Minibinder variants against 5-formyltetrahydrofolate cyclo-ligase

The target was a bacterial 5-formyltetrahydrofolate cyclo-ligase.

Target sequence: MEDAGEKKKEIIGEVEAVLDALPPEEKSRKQKTIEERLFGFANFMEAKVVLLYLAKQGEVETLDIIKRALEGGKMVVLPVFNRESSKTTLYKVENSPEDLIDGPDGCLTPDPSRCKTVPINHIDIAIVPGQAFDEKGGRIGIGDKFYDKFVQKLPITTRKVAIAFEEQVISQVPTDSRNKHIDIIVTDSRTIYKI

Starting binder sequence: SRILRYIRIIRPLSRILRPINRRLKWLRQRQQEAEEEGNPEKAEELERMIRRLLRIYDIFLAIVYEFKFRLRRELERRFGIRGW

The two are predicted to dock like this:
């Protein structure tokens, strides 16, 4: 357990170093390519109710993706995890950035005074954040225990799709069986389906 | 013509996607029942069936959207029809 935690930290550091070494223009181009690939991805195009996220350190940025999804008529849903209660609340965001406020960790979060809640079974596709992934559905990410629990509650038919820089796809994450929930990875280079 | 060729690919695949989606919903309901009955072997078998059918659905959906995109470009090229 502690060995797995140290290995995850090492992997995150290595991936961050690779990403930080990219010229800023190249990273920006890769970011835009990921967006274009996502919006050209049939399952995402078909989906009406999309779960997205607000990016934390090391994750693909999503503010432009959220704005574009809203402009395209999709219902955008964002999860909020309460560490004290262990509750997950799903908020419908209708107006970006007006429905977002600063959260306690310095990241944006849905404003609960402006946003209504959405049942988990209404989600057509879930775009799942992470800092590293493997092709067998493994993921390393911030808040892993809460995210992993949440993803397990999603219907099996709700596709769990990661967006990632290609550099974030590694040979194997240090995982147990519960961490293999990603079905599809969309990178700046390709779309990977879990075998 | 390319337009007719694209339509001949799109139409039958689009017609197949709806019954596949209905079958997926039915299999998911059966899986939930097996879990409630405490039959993990049946639930796991159903999960494997669901995952295989989801893969087929994803492939057909990808083909449908690829050819819809090609059709849109061809219509724009020939007739000046813009963005739908």
């Amino acid at each position: 357990m502690e060995d797995a935690g140290e290995k995850k930290k090492e992997i995150i550091g290595e991936v961050e170093a690779v990403l930080d070494a990219l010229p800023p223009e190249e990273k920006s181009r890769k970011q835009k390519t990921i967006e274009e690939r996502l919006f050209g991805f049939a399952n995402f195009m078909e989906a009406k109710v999309v779960l997205l996220y607000l990016a934390k350190q090391g994750e693909v940025e999503t503010l432009d993706i959220i704005k574009r999804a809203l402009e395209g008529g999709k219902m955008v849903v964002l999860p909020v995890f309460n560490r004290e209660s262990s509750k997950t609340t799903l908020y419908k965001v209708e107006n970006s950035p007006e429905d977002l406020i600063d959260g306690p960790d310095g990241c944006l979060t849905p404003d609960p005074s402006r946003c209504k809640t959405v049942p988990i079974n209404h989600i057509d596709i879930a775009i799942v954040p992470g800092q590293a992934f493997d092709e067998k559905g493994g993921r390393i990410g911030i808040g892993d225990k809460f995210y992993d629990k949440f993803v397990q509650k999603l219907p099996i038919t709700t596709r769990k799709v990661a967006i990632a820089f290609e550099e974030q796809v590694i040979s194997q994450v240090p995982t147990d069986s519960r961490n293999k929930h990603i079905d599809i990875i969309v990178t700046d280079s390709r779309t990977i389906y879990k075998i | 013509s390319r337009i007719l060729r694209y339509i001949r690919i799109i139409r039958p695949l689009s017609r197949i996607l709806r019954p596949i989606n209905r079958r997926l919903k039915w299999l998911r309901q059966r899986q939930q029942e097996a879990e409630e009955e405490g039959n993990p072997e049946k639930a796991e078998e159903l999960e494997r069936m669901i995952r295989r059918l989801l893969r087929i659905y994803d492939i057909f959906l990808a083909i449908v959207y690829e050819f819809k995109f090609r059709l849109r470009r061809e219509l724009e090229r020939r007739f000046g029809i813009r963005g739908w």

Every structure and outcome described here was computed, and none comes from a binding experiment.

Trial 1. Leu54Ala shortened a side chain in the binder's second helix that lay against target residues Ile156, Thr157 and Arg159. Predicted affinity fell sharply, and the starting design remained the current lead. The variant could not be placed on the target with confidence. Alanine's methyl group was probably too small to cover the loop surface that leucine had buried.

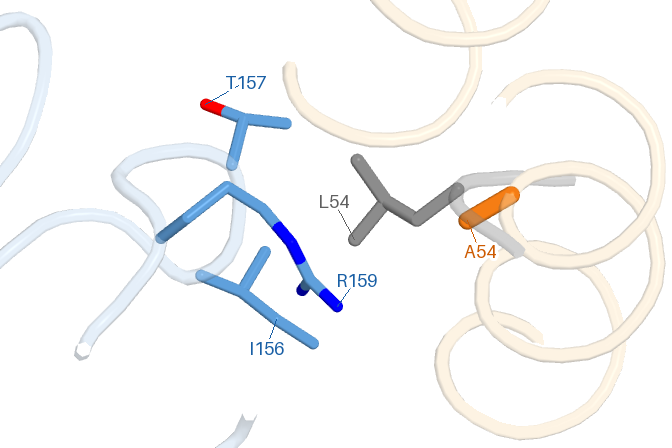
Leu54Ala is laid onto the earlier design's pose beside target Ile156, Thr157 and Arg159, with the old side chain gray, the new one orange and target residues blue. Throughout, dashed lines are the polar contacts of just the one model drawn; the text goes by what most predictions agree on, which may be fewer bonds.

Trial 2. Leu61Val altered a residue two turns farther along that helix, where leucine rested on the target's Ala42, Asn43 and Glu46. The variant came out far behind the current lead in the prediction and was dropped. No reliable binding geometry emerged. Valine is also hydrophobic, but it is shorter and less suited to a helix, so it may have failed to reach the target.

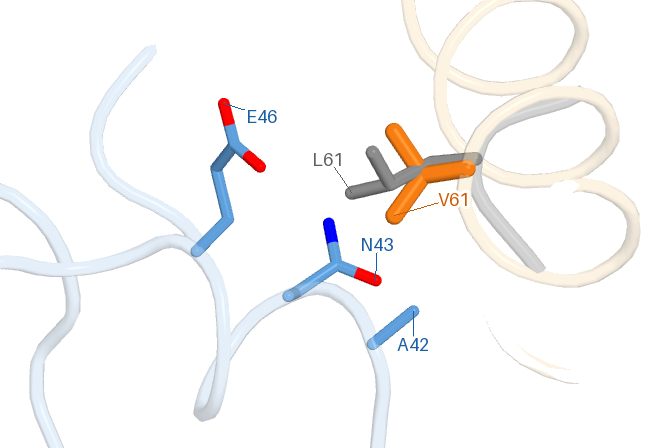
Leu61Val is overlaid on the earlier pose with target Ala42, Asn43 and Glu46.

Trial 3. Arg55Lys exchanged one positive side chain for another at a second-helix position with no consistent target contact. Predicted affinity was essentially unchanged, and arginine stayed. The lysine only grazed the target's Lys194 and Ile195, suggesting that a replacement of like charge mattered little at this edge.

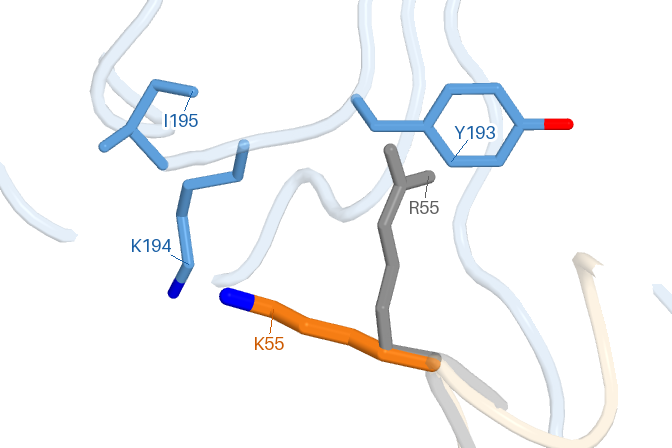
Arg55Lys is shown with target Tyr193, Lys194 and Ile195.

Trial 4. Leu54Ile + Asp58Gln changed neighbouring turns of the second helix. The leucine had covered target Ile156, Thr157 and Arg159, while the aspartate had hydrogen-bonded to target Asn43, formed a salt bridge with Arg159 and leaned on Tyr193. The modelled interface deteriorated severely, and neither replacement was kept. There was no dependable pose to inspect. Isoleucine branches closer to the backbone and glutamine lacks the negative charge, so either could have been responsible.

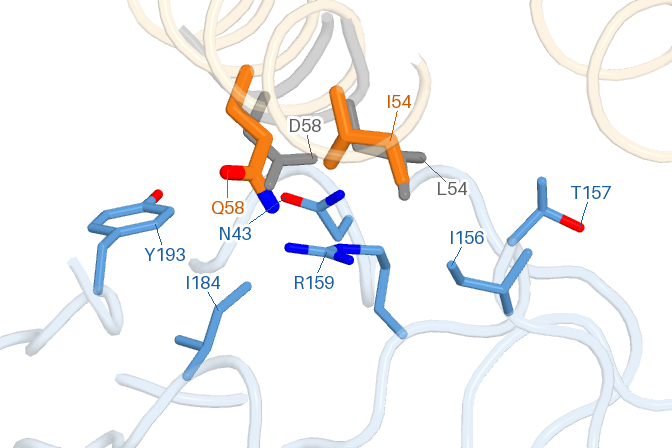
Leu54Ile + Asp58Gln is laid onto the earlier pose with target Asn43, Ile156, Thr157, Arg159, Ile184 and Tyr193.

Trial 5. Asp58Glu added a methylene group to the binder's acidic side chain that met target Asn43, Arg159 and Tyr193. By the score, the variant was far inferior, and aspartate was retained. Its position on the target was uncertain. Since the charge was preserved, this site appeared to need the carboxylate at a particular distance from the binder's backbone.

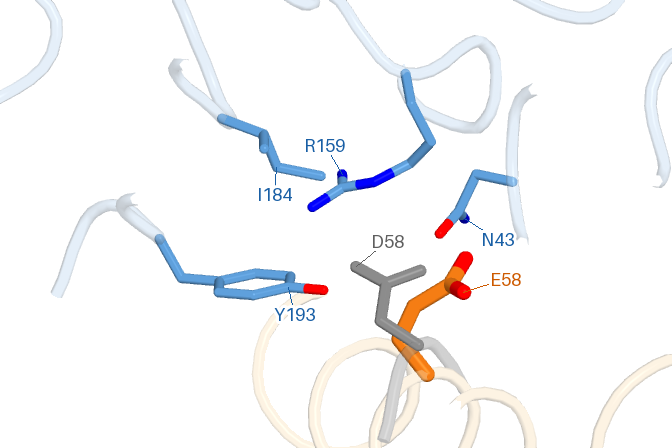
Asp58Glu is superimposed on the earlier pose among target Asn43, Arg159, Ile184 and Tyr193.

Trial 6. Leu61Asn put a polar amide in place of the binder leucine that contacted target Ala42, Asn43 and Glu46. A large fall in predicted affinity followed, so the current lead stood. The model offered no trustworthy arrangement of the complex. Burying an amide is costly without hydrogen-bond partners, and together with the valine result this suggested a need for both leucine's reach and its nonpolar surface.

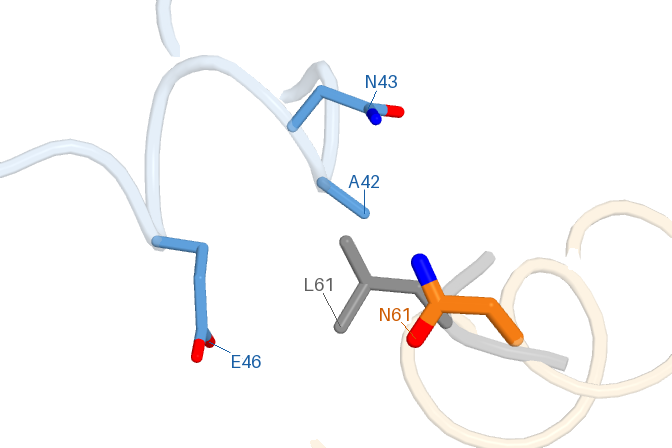
Leu61Asn is placed on the earlier pose next to target Ala42, Asn43 and Glu46.

Trial 7. Arg28Tyr changed the binder's first helix, where arginine only brushed target Ile156. The modelled interface improved, and this variant became the current lead. Tyrosine settled against the target's Pro155, Ile156 and Thr157. Its broad ring probably suited this largely nonpolar stretch of loop better than a flexible, charged chain had.

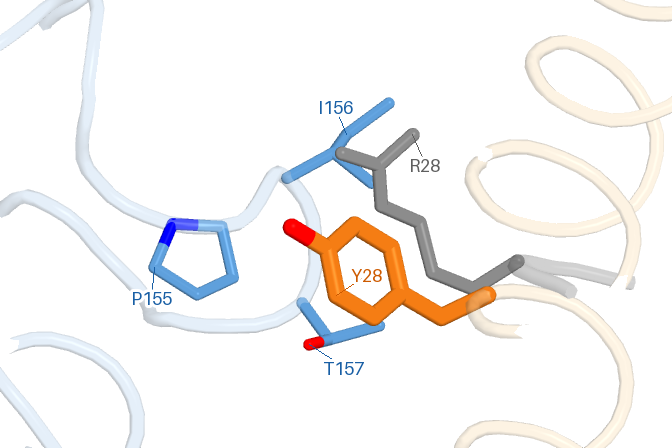
Arg28Tyr is shown beside target Pro155, Ile156 and Thr157.

Trial 8. Leu13Thr + Arg55Met replaced a first-helix leucine with no lasting target contact and a second-helix arginine that now skimmed target Ile195. The pair came out behind in the prediction and was discarded. Neither new residue engaged the target consistently, so the contacts explained little. Threonine may have destabilized the binder's helix, but its effect could not be separated from that of methionine.

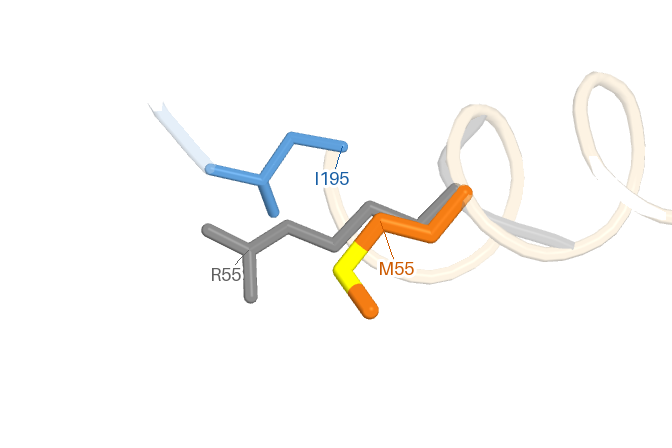
The Arg55Met replacement is shown with target Ile195.

Trial 9. Arg51Leu + Asp58Leu made two charged positions in the second helix hydrophobic. The arginine had rested on target Ile156, near the like charge of Lys194, and the aspartate had bonded with target Asn43 and Arg159. Predicted affinity dropped steeply, and both replacements were left behind. The binder had no convincing placement. Leucine can form neither the hydrogen bond nor the salt bridge, a plausible cause given the other variants at position 58, although Arg51Leu was never tested alone.

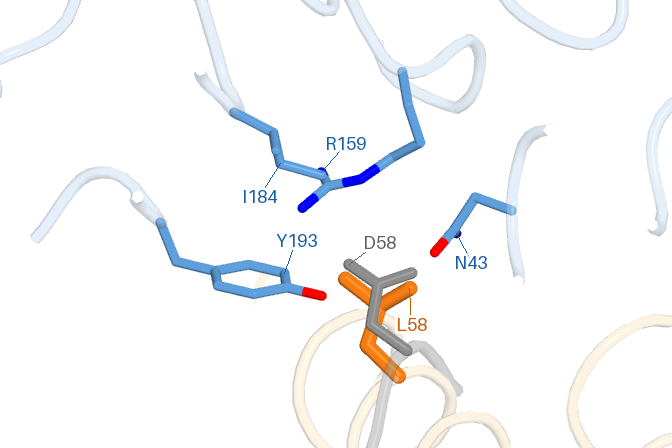
Asp58Leu is overlaid on the earlier pose with target Asn43, Arg159, Ile184 and Tyr193.

Trial 10. Arg51Tyr replaced only the binder arginine that lay on target Ile156 and close to Lys194. The variant finished about level with the current lead in the prediction and was not adopted. Tyrosine made glancing contact with target Ile156 and Asp183. Relief of charge repulsion may have offset the looser packing, or the position may simply have contributed little.

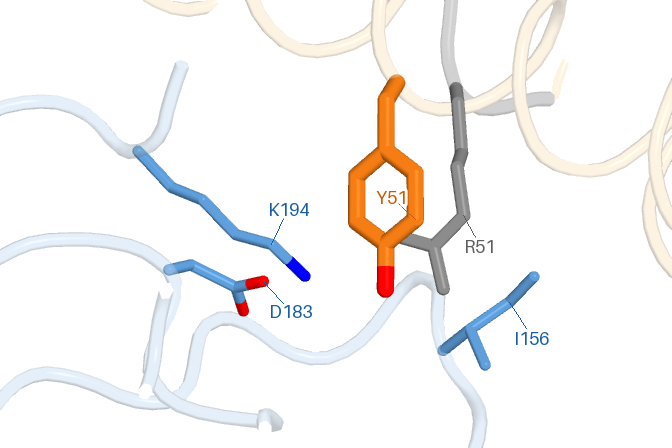
Arg51Tyr is shown with target Ile156, Asp183 and Lys194.

Trial 11. Arg51Tyr + Val64Lys again replaced the arginine near target Ile156 and Lys194, along with a valine later in the second helix that had no regular target partner. Predicted affinity rose, and both replacements entered the current lead. Binder Lys64 formed a salt bridge with target Glu46, while Tyr51 lightly touched target Ile156, Arg159 and Asp183. Because Arg51Tyr alone had been neutral on the same background, the gain probably came from lysine reaching an acid that valine could not.

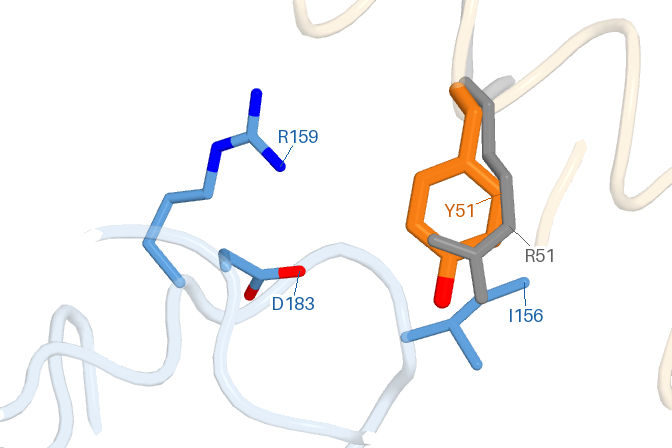
The Arg51Tyr replacement is shown with target Ile156, Arg159 and Asp183.

Trial 12. Glu47Thr put a shorter, uncharged residue early in the binder's second helix, where glutamate lay against target Ile156. The modelled interface was about as good as before, and glutamate stayed. Threonine maintained the contact with Ile156, which suggested that modest packing sufficed here and the negative charge was dispensable.

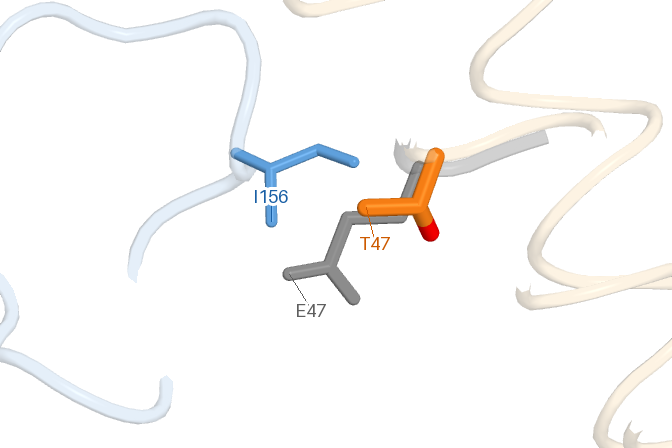
Glu47Thr is shown next to target Ile156.

Trial 13. Tyr28Asp exchanged the first-helix ring covering target Pro155, Ile156 and Thr157 for a small acid. This variant was inferior by the score, so tyrosine was kept. Aspartate reached only Thr157, although binder Tyr51 now pressed against target Ile156. That shift apparently did not make up for the lost coverage, consistent with this loop preferring an aromatic surface to either of the charged residues seen at position 28.

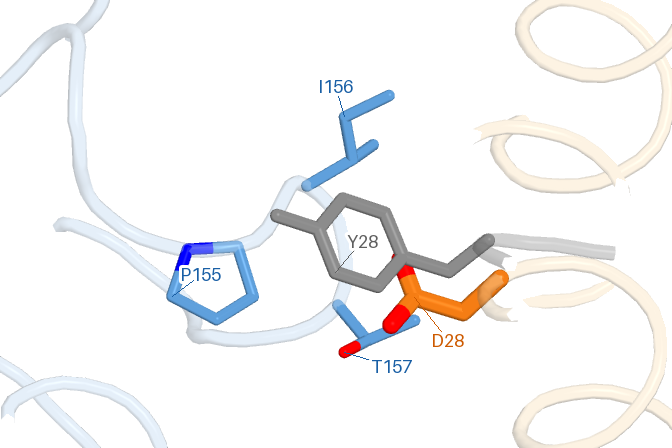
Tyr28Asp is shown beside target Pro155, Ile156 and Thr157.

Trial 14. Tyr57Arg replaced a second-helix tyrosine that had only marginal contact with target Glu46. The variant came out ahead in the prediction and took over as the current lead. Arginine merely grazed target Thr157 and Arg159, and binder Leu61 lost its packing against target Ala42. These contacts did not account for the gain.

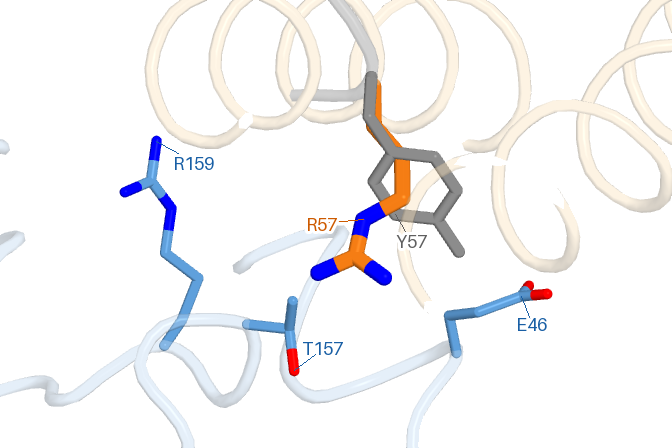
Tyr57Arg is shown with target Glu46, Thr157 and Arg159.

Trial 15. Asp58Glu + Ala62Phe enlarged two second-helix residues: the aspartate engaging target Asn43, Arg159 and Tyr193, and an alanine just within reach of target Ala42. The modelled interface deteriorated greatly, and the current lead was unchanged. Glutamate kept the hydrogen bond and salt bridge but lay against Asn43 instead of Tyr193, while phenylalanine still only skimmed Ala42. Asp58Glu alone had been very costly in trial 5, so a poorer fit of the longer acid was a likely cause, though phenylalanine may have added to it.

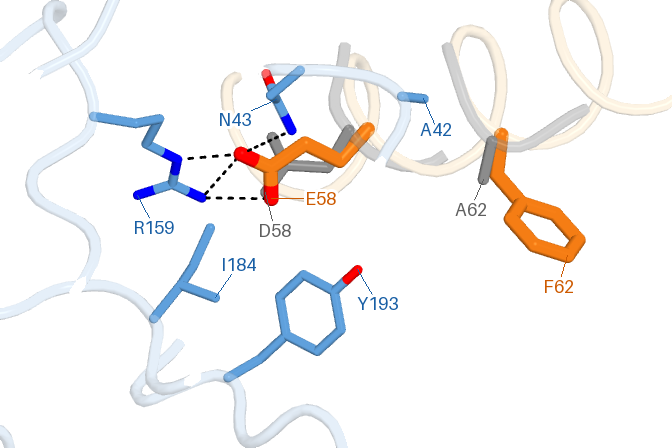
Asp58Glu + Ala62Phe is shown with target Ala42, Asn43, Arg159, Ile184 and Tyr193.

The best design overall was that of trial 14, carrying Arg28Tyr + Arg51Tyr + Tyr57Arg + Val64Lys. It was far superior to the starting design by the score, and its interface was predicted with confidence.

Final binder sequence: SRILRYIRIIRPLSRILRPINRRLKWLYQRQQEAEEEGNPEKAEELERMIYRLLRIRDIFLAIKYEFKFRLRRELERRFGIRGW

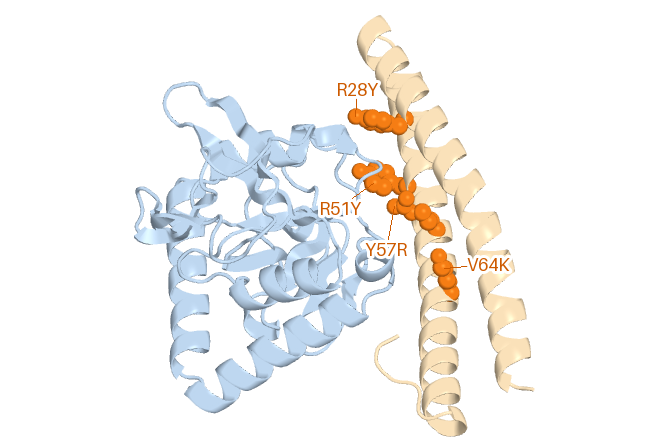
The whole final complex is shown with the target pale blue, the binder pale orange and the side chains that differ from the start as orange spheres.

The predictions favored a binder built around Leu54, Asp58 and Leu61 on one face of the second helix. Position 54 called for leucine's bulk against target Thr157 and Arg159, and position 61 for its nonpolar reach toward target Asn43 and Glu46. Between them, position 58 called for a short acid linking target Asn43 and Arg159. Binder Tyr65 also lay on target Ala42, Met45 and Glu46 and hydrogen-bonded to the last, but it was never varied.

Around that core, the predictions favored an aromatic ring at binder position 28 over target Pro155, Ile156 and Thr157, a loop also contacted by the binder's Leu24, Gln31, Glu47 and Ile50. A positive side chain at position 64, facing target Glu46, appeared helpful, and arginine was preferred to tyrosine at 57 for unclear reasons. Binder positions 47, 51 and 55 tolerated the single replacements tried. The predictions argued against shortening either core leucine, placing a polar residue at 61 or a charged one at 28, and lengthening or neutralizing Asp58.